Client: What is the chemical problem in binding this target, the Inhibitor I9 domain-containing protein from Hanseniaspora?

Consultant: The site is mixed. An apolar patch of leucine, isoleucine and tyrosine lies beside an acidic edge of glutamate and aspartate. A binder has to cover the first without stranding polar groups, and answer the second without adding to its negative charge.

Client: The binder is a nanobody of 114 residues, and I number both chains sequentially, so its positions won't match antibody schemes. Here are the sequences.
Target: MSFAANDFKTILLTFKDSSAAETFKKQASKLNGEIVHEYSLIKGLAVKVPKSLNLDSLKDNKDHGIVHVEEDQEVKTST
Starting nanobody: QVQLVESGGGLVQAGGSLRLSCAASGSLASFSFMGWYRQAPGKQRELVAAILSSGRTFYADSVKGRFTLSRDNAKNTVYLQMNSLKPEDTAVYYCNVLSNEFYWGQGTQVTVSS

Computed backbone of the complex, before any changes:
């Protein structure tokens, strides 16, 4: 499924264990998400999701086993 | 859009040091993941070191205490300082950046002789 770049963002999710990550992979399309990479060392997935997705709600949902949600951070000098 | 160029690989004696560089050519306004993978012949590619946008860092157990990842925001460059190199560190090292899209470099060979 192809999406317009302005409608989606890629986030990095880290999980409590590999089982949680695998379960999320199988359900990602149901959340309108596309898995673009898997980071096994950190138990993480790079997922393309709608920009409208509430990331705080996603992080707080214990059923997913998500430990942290990493969003793109602007590259900037301090102050 | 973004091209990643690795440099700094080469041949070094065991116990020696190398510093790998990964420079982004183009605009890299943000990131969520920056890191280094390596792949030795006949082995799976493995994540060696990473820094996340939160500032969290990760190192494979095999390199902890020997490798240090750093970055220079002004130059859009990520460095991997590799000290106390061992023959088992011999591999092609790949830079990887996630910045809305997934970017890989072409790889730089590191060869550690005993």
């Amino acid at each position: 499924m192809s999406f317009a770049a302005n409608d989606f963002k890629t986030i990095l999710l880290t999980f409590k264990d590999s089982s949680a990550a695998e379960t999320f992979k199988k359900q990602a399309s149901k959340l309108n998400g596309e898995i673009v990479h898997e980071y096994s060392l950190i138990k993480g997935l790079a997922v393309k999701v709608p920009k409208s997705l509430n990331l705080d709600s996603l992080k707080d949902n214990k059923d997913h086993g998500i430990v942290h949600v990493e969003e793109d951070q602007e590259v900037k000098t301090s102050t | 859009q973004v091209q990643l160029v690795e440099s700094g690989g080469g041949l070094v004696q065991a116990g020696g040091s190398l510093r790998l560089s990964c420079a982004a050519s183009g605009s890299l306004a943000s990131f969520s993941f920056m890191g280094w993978y390596r792949q030795a012949p006949g082995k799976q590619r493995e994540l060696v070191a990473a820094i996340l946008s939160s500032g969290r860092t990760f190192y494979a157990d095999s390199v902890k205490g020997r490798f240090t990842l750093s970055r220079d925001n002004a130059k859009n460059t990520v460095y991997l300082q590799m000290n106390s190199l061992k023959p088992e560190d011999t591999a092609v090292y790949y830079c990887n950046v996630l910045s809305n899209e997934f970017y890989w470099g072409q790889g730089t060979q590191v060869t550690v002789s005993s």

Consultant: Bear in mind that structures and effects alike are computed: a structure prediction model scores each interface, and no experiment has tested any of it. Each mutant is built on the running best, which at first is the starting nanobody.

Client: Then take p.Ser30Asp+p.Ser32Lys+p.Ser54Val. In CDR1, Ser30 packs on the target's Asp72 and Gln73, and Ser32 hydrogen-bonds to Asp72 through backbone and side chain. In CDR2, Ser54 does the same with the target's Glu70. Better, worse or a tie?

Consultant: Worse, by prediction, so the running best is unchanged. The model settles on no reliable placement for the mutant, which leaves no new contacts to read. One likely factor is Asp30, which puts a negative charge near the target's Asp72, but the three edits aren't separated.

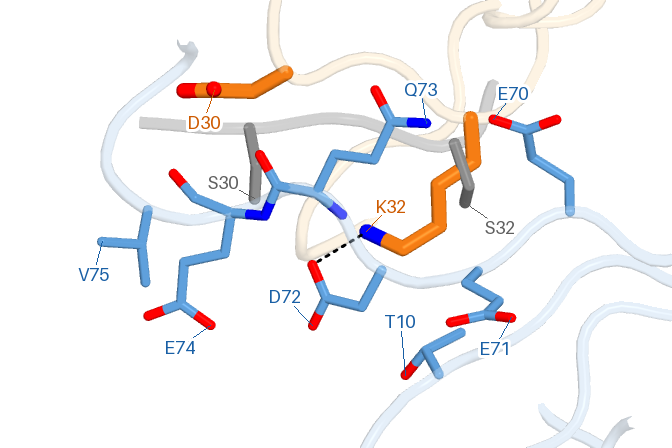
Close-up of p.Ser30Asp and p.Ser32Lys near the target's Glu70, Glu71 and Asp72, with old side chains in gray, new ones in orange and the target's residues in blue. Each close-up shows one of several predicted models, with close polar atoms joined by dashes; the text follows the consensus of the predictions, so the two can differ.

Client: Next is p.Leu52Tyr in CDR2. Leu52 packs on the target's Leu12, Ile42 and Glu70. Is the mutant likely to gain or lose affinity?

Consultant: It is predicted to lose affinity, and Leu52 stays. Again the modelled pose is too uncertain to show what Tyr52 touches. Tyrosine is much larger than leucine, so it may simply be too bulky here.

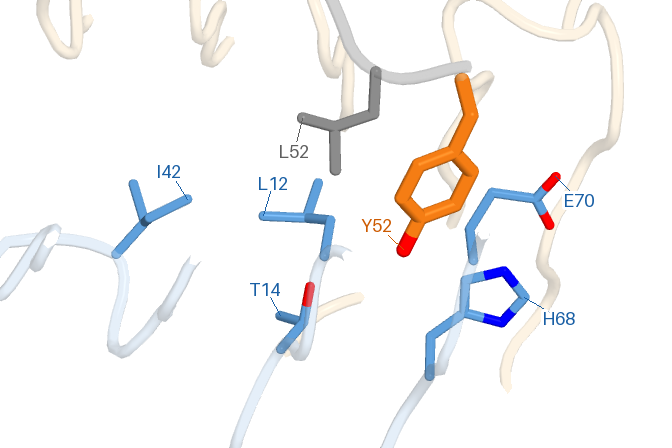
Close-up of p.Leu52Tyr with the target's Leu12, Ile42 and Glu70 among the residues drawn.

Client: What about p.Ala29Lys in CDR1? Ala29 makes a backbone-to-backbone hydrogen bond with the target's Val75. Is the edit worth keeping?

Consultant: Not especially; predicted binding barely changes, and the running best keeps Ala29. Lys29 makes the same backbone bond. That contact doesn't depend on the side chain, which probably explains the indifference.

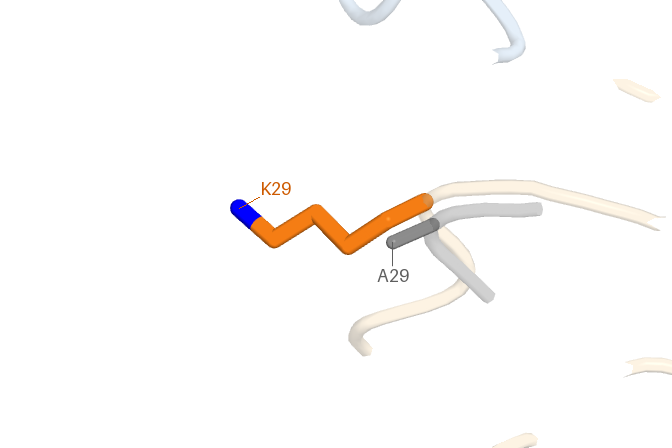
Close-up of p.Ala29Lys, where no target residue lies close enough to be drawn.

Client: Now p.Phe58Leu+p.Asn100Ile. Phe58, in CDR2, packs on the target's Ile42. Asn100, in CDR3, hydrogen-bonds through its backbone to Thr10 and Asp72, and through its side chain to the backbone of Thr10. What is the effect on binding?

Consultant: Unfavourable: binding is predicted to suffer, so neither edit is carried forward. There is no dependable pose to compare. Isoleucine's side chain cannot hydrogen-bond as asparagine's does, which may matter, though the pair doesn't show which edit costs more.

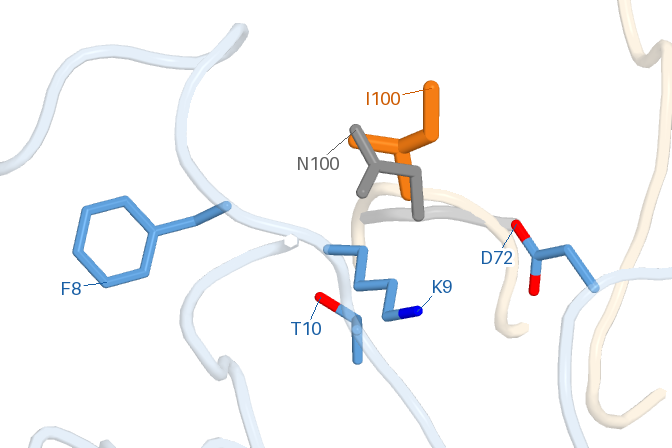
Close-up of p.Asn100Ile, laid onto the earlier design's pose, with the target's Thr10 and Asp72 among the residues drawn.

Client: Consider p.Phe31Tyr in CDR1. Phe31 packs on the target's Val75 and shares a backbone-to-backbone hydrogen bond with Gln73. How does the edit alter the interaction?

Consultant: It is predicted to leave it unaltered, and Phe31 remains in the running best. The new contacts can't be read with confidence. Tyrosine keeps the aromatic ring, which would fit a neutral result.

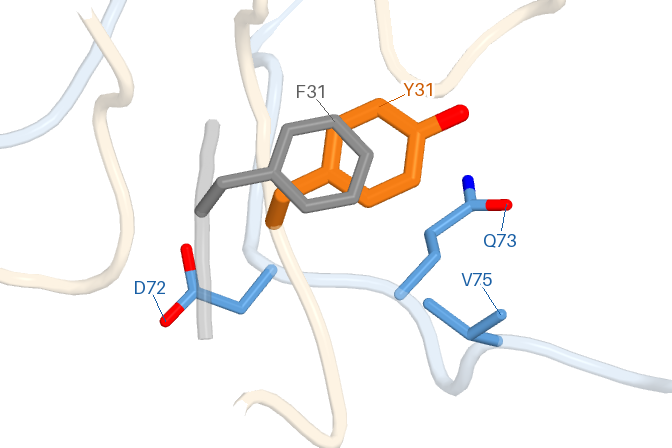
Close-up of p.Phe31Tyr with the target's Asp72, Gln73 and Val75.

Client: In CDR3, Phe102 packs on the target's His37 and Tyr39. Would you expect p.Phe102Asp to destabilise the complex?

Consultant: Yes, the complex is predicted to be less stable, so Phe102 stays. The mutant has no trustworthy pose. The likely reason is polarity: a small charged group replaces a large apolar one that was packing on the target.

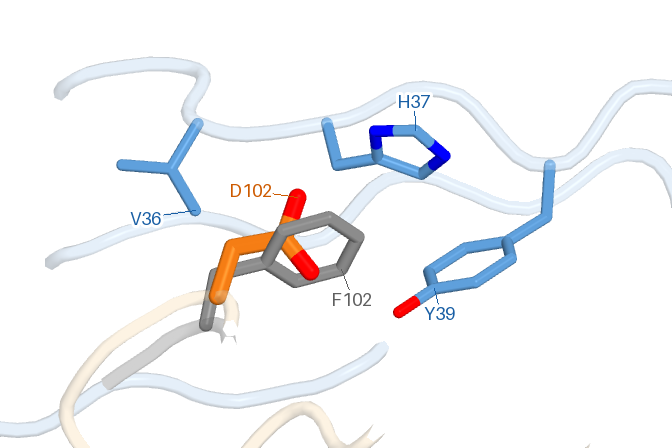
Close-up of p.Phe102Asp, laid onto the earlier design's pose, with the target's Val36, His37 and Tyr39.

Client: Back to CDR2 with p.Ser54Asn alone. Ser54 hydrogen-bonds to the target's Glu70 through both backbone and side chain. Better, worse or a tie?

Consultant: Worse, by prediction, and Ser54 is retained. Asparagine can also hydrogen-bond, so lost polarity is not an obvious cause. Its larger size may be the trouble, but without a confident pose that is only a guess.

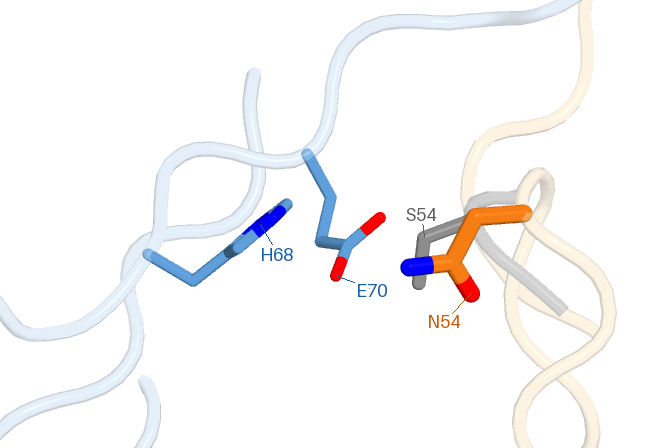
Close-up of p.Ser54Asn, laid onto the earlier design's pose, with the target's His68 and Glu70.

Client: Take p.Ser32Leu in CDR1. As before, Ser32 has its backbone and side-chain hydrogen bonds to the target's Asp72. Gain or loss of affinity?

Consultant: A predicted gain, so Leu32 enters the running best. Both hydrogen bonds disappear, but Leu32 packs on the target's Thr10, Ile11, Glu70, Glu71 and Asp72. The broader apolar contact probably outweighs the lost bonds. Nearby, the binder's Leu98 now packs on Tyr39, while its Phe33 no longer packs on Leu12.

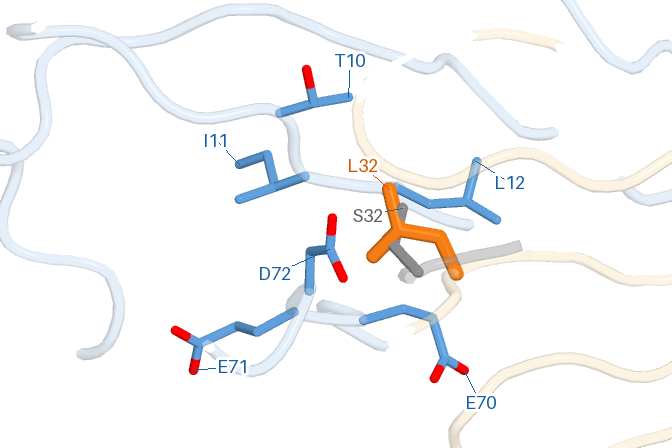
Close-up of p.Ser32Leu with the target's Thr10, Ile11, Glu70, Glu71 and Asp72 among the residues drawn.

Client: With Leu32 in place, Phe33 in CDR1 packs on the target's Tyr39 and Ile42. Is p.Phe33Leu worth keeping?

Consultant: Yes, binding is predicted to improve with it, and Leu33 joins the running best. Leu33 packs on the target's Leu12 and Tyr39, giving up Ile42. A smaller apolar side chain may suit this spot better beside Leu32.

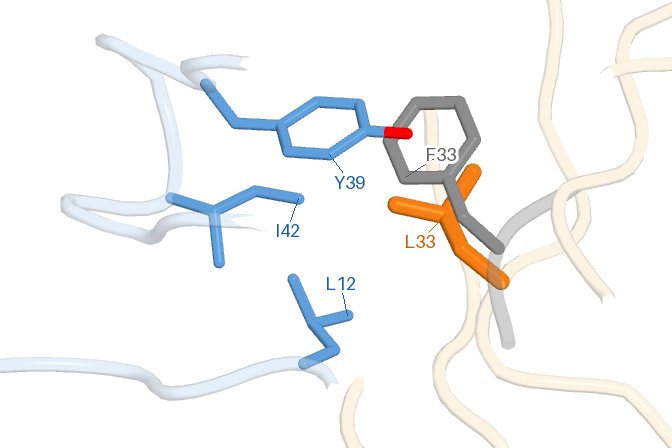
Close-up of p.Phe33Leu with the target's Leu12, Tyr39 and Ile42.

Client: Then consider p.Leu28Ile+p.Leu33Phe, both in CDR1. Leu28 makes only marginal contact with the target's Val75, and Leu33 packs on Leu12 and Tyr39. How would you characterise the effect?

Consultant: Unfavourable: binding is predicted to suffer, and both leucines stay. Ile28 has no lasting contact. Phe33 packs on the target's Leu12, Tyr39 and Ile42, and the binder's Phe102 adds packing on Val36. Contacts alone therefore don't explain the decline. It agrees with leucine being preferred at 33, though Ile28 may contribute.

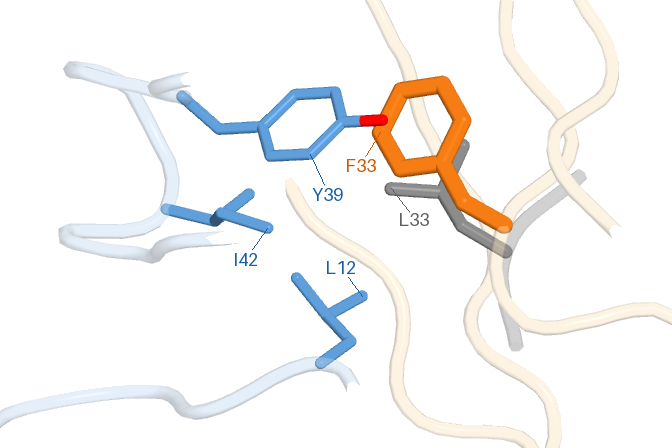
Close-up of p.Leu33Phe with the target's Leu12, Tyr39 and Ile42.

Client: What does p.Ser27Asn+p.Ser99Thr do to the interaction? Ser27, in CDR1, has no lasting contact with the target, and Ser99, in CDR3, only grazes Thr10 and Asp72.

Consultant: It is predicted to leave the interaction unaltered, so neither edit is adopted. Asn27 still makes no stable contact, and Thr99 just brushes the target's Thr10. Both positions probably sit too far out to matter much.

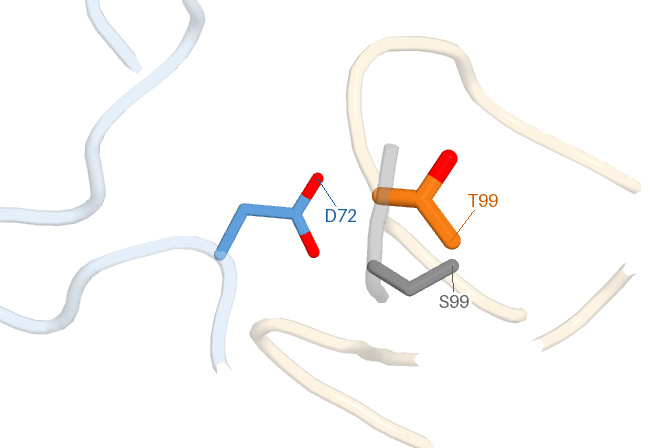
Close-up of p.Ser99Thr with the target's Asp72.

Client: Phe58 in CDR2 now packs on the target's Leu41 and Ile42. Would p.Phe58Met destabilise the complex?

Consultant: Yes, a less stable complex is predicted, and Phe58 stays. Met58 packs on Ile42 but not Leu41, and the binder's Leu52 also loses Ile42. Two contacts appear elsewhere: Tyr37 hydrogen-bonds to the target's His37, and Leu98 packs on Ala46. They don't seem to compensate, perhaps because methionine lacks the broad aromatic face.

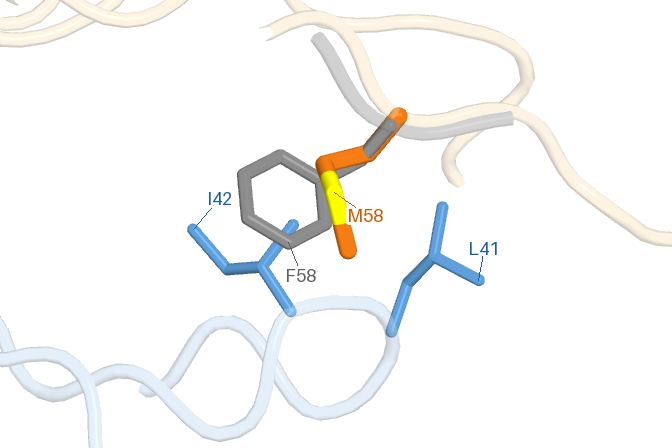
Close-up of p.Phe58Met with the target's Leu41 and Ile42.

Client: Return to CDR1 for p.Ala29Ser. Ala29 now has only a slight contact with the target's Val75. Better, worse or a tie?

Consultant: A tie, by prediction, so Ala29 remains. Ser29 lightly touches the target's Gln73 and Glu74 instead. One faint contact replaces another, which is probably why little changes.

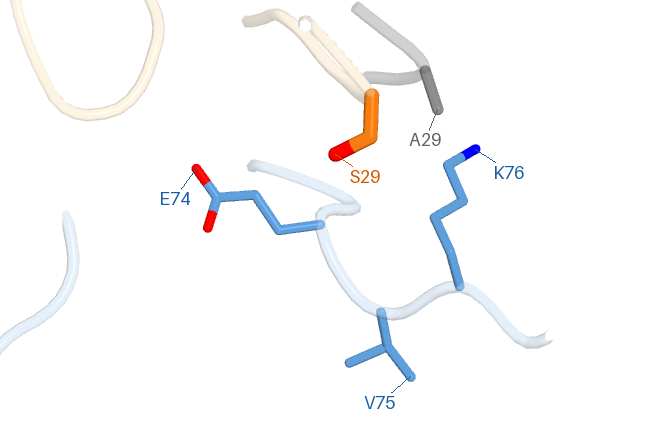
Close-up of p.Ala29Ser with the target's Glu74, Val75 and Lys76.

Client: Now p.Phe31Tyr+p.Ser54Thr. Phe31 grazes the target's Asp72, while Ser54 keeps its backbone and side-chain hydrogen bonds to Glu70. Is affinity likely to rise or fall?

Consultant: It is predicted to fall, and neither edit is carried forward. Tyr31 still grazes Asp72, but Thr54 loses both hydrogen bonds and only lightly meets the target's His68 and Glu70. The binder's Leu52 also loses Ile42. New contacts from Tyr37 to His37, Asn96 to Tyr39 and Leu98 to Ala46 don't rescue it. Thr54 is the likelier culprit, since p.Phe31Tyr alone was neutral on an earlier background, but this pair doesn't prove it.

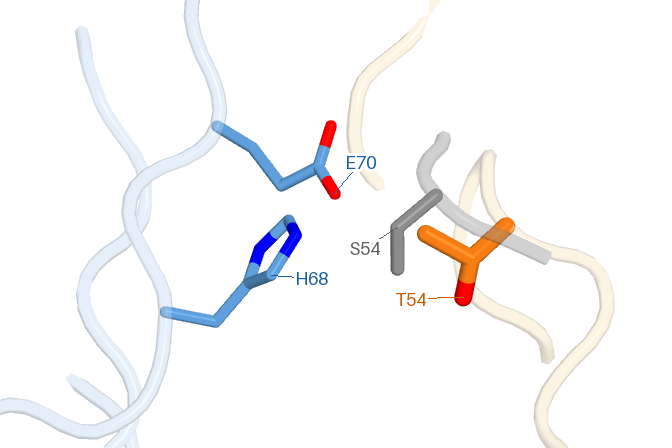
Close-up of p.Ser54Thr with the target's His68 and Glu70.

Client: Consider p.Leu52Thr+p.Phe102Val. Leu52 packs on the target's Leu12, Ile42 and Glu70, and Phe102 packs on His37 and Tyr39. Worth keeping?

Consultant: Yes, binding is predicted to improve, and both edits enter the running best. Thr52 hydrogen-bonds to Glu70 and packs on it, while Val102 still packs on His37. The binder's Tyr37 gains a hydrogen bond to His37 and packing on Tyr39. There are costs: Ser53 and the backbone of Ser54 lose hydrogen bonds to Glu70, and Phe58 loses Leu41. A small polar residue facing Glu70 may help, but the two edits can't be credited separately.

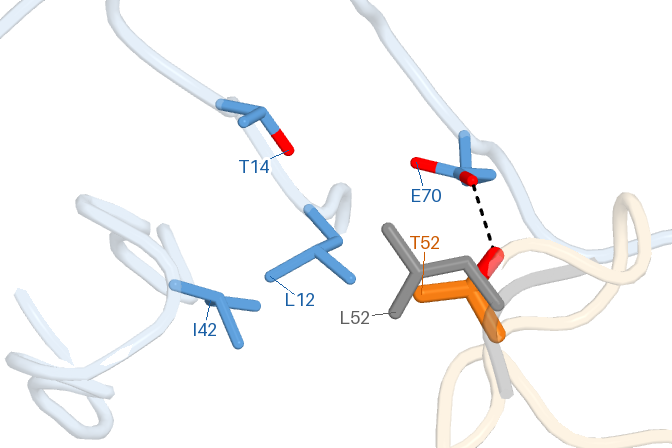
Close-up of p.Leu52Thr with the target's Leu12, Ile42 and Glu70 among the residues drawn.

Client: Next, p.Ser53Arg+p.Asn96His+p.Ser99Ile. In CDR2, Ser53 barely meets the target's Glu70. In CDR3, Asn96 hydrogen-bonds to Tyr39 and Ser99 skims Thr10. What is the effect?

Consultant: Favourable: binding is predicted to improve, and all three edits are carried forward. Arg53 forms a salt bridge with the target's Asp72 and hydrogen-bonds to the backbone of Glu71. His96 keeps the bond to Tyr39 and packs on both Tyr39 and His37. Ile99 still only skims Thr10. Opposite charges make Arg53 a plausible contributor, but the trio isn't separated.

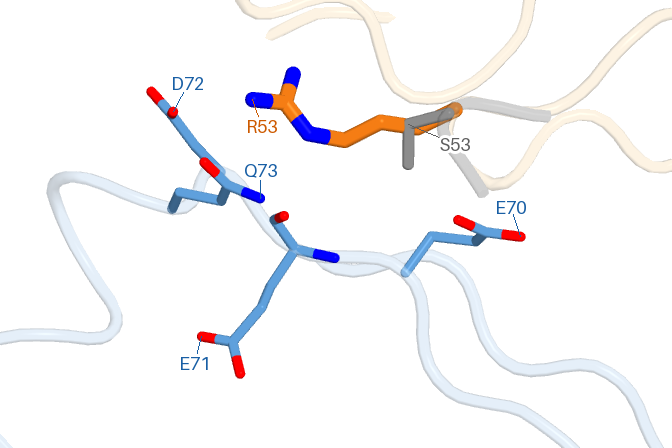
Close-up of p.Ser53Arg with the target's Glu70, Glu71, Asp72 and Gln73.

Client: So where does the running best end up?

Consultant: With p.Ser32Leu, p.Phe33Leu, p.Leu52Thr, p.Ser53Arg, p.Asn96His, p.Ser99Ile and p.Phe102Val together. It is the overall best, predicted to bind far better than the starting nanobody, with a confident modelled interface.
Final nanobody: QVQLVESGGGLVQAGGSLRLSCAASGSLASFLLMGWYRQAPGKQRELVAAITRSGRTFYADSVKGRFTLSRDNAKNTVYLQMNSLKPEDTAVYYCHVLINEVYWGQGTQVTVSS

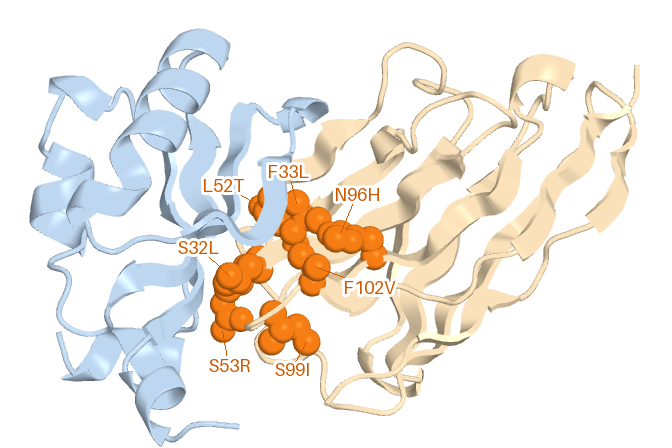
The whole final complex, with the target in pale blue, the binder in pale orange and the side chains that differ from the start as orange spheres.

Client: What, then, does this target want from a binder?

Consultant: The predictions favor apolar side chains over the target's apolar patch. Leucine is preferred at 32, and at 33 over phenylalanine. Phenylalanine is best kept at 58: methionine alone is predicted to be worse, as is leucine in a pair. Position 102 seems to want an apolar residue. Valine there arrives in a successful pair, while aspartate alone is unfavourable.

Along the acidic edge, they favor polar or positive groups of the right size. Ser54 is best left alone, since asparagine fails by itself and valine and threonine fail in combinations. At 52, tyrosine is predicted to hurt, while threonine belongs to a favourable pair. Arg53 pairs with Asp72, and the unedited Arg56 forms a modelled salt bridge with Glu70. Asn100 is also worth keeping, though its replacement was only tried alongside another edit.

Avoid bulk at 52 and 54, charge at 102 and, more tentatively, negative charge near Asp72. Positions 29 and 31 tolerate the single changes tried, so they offer little leverage.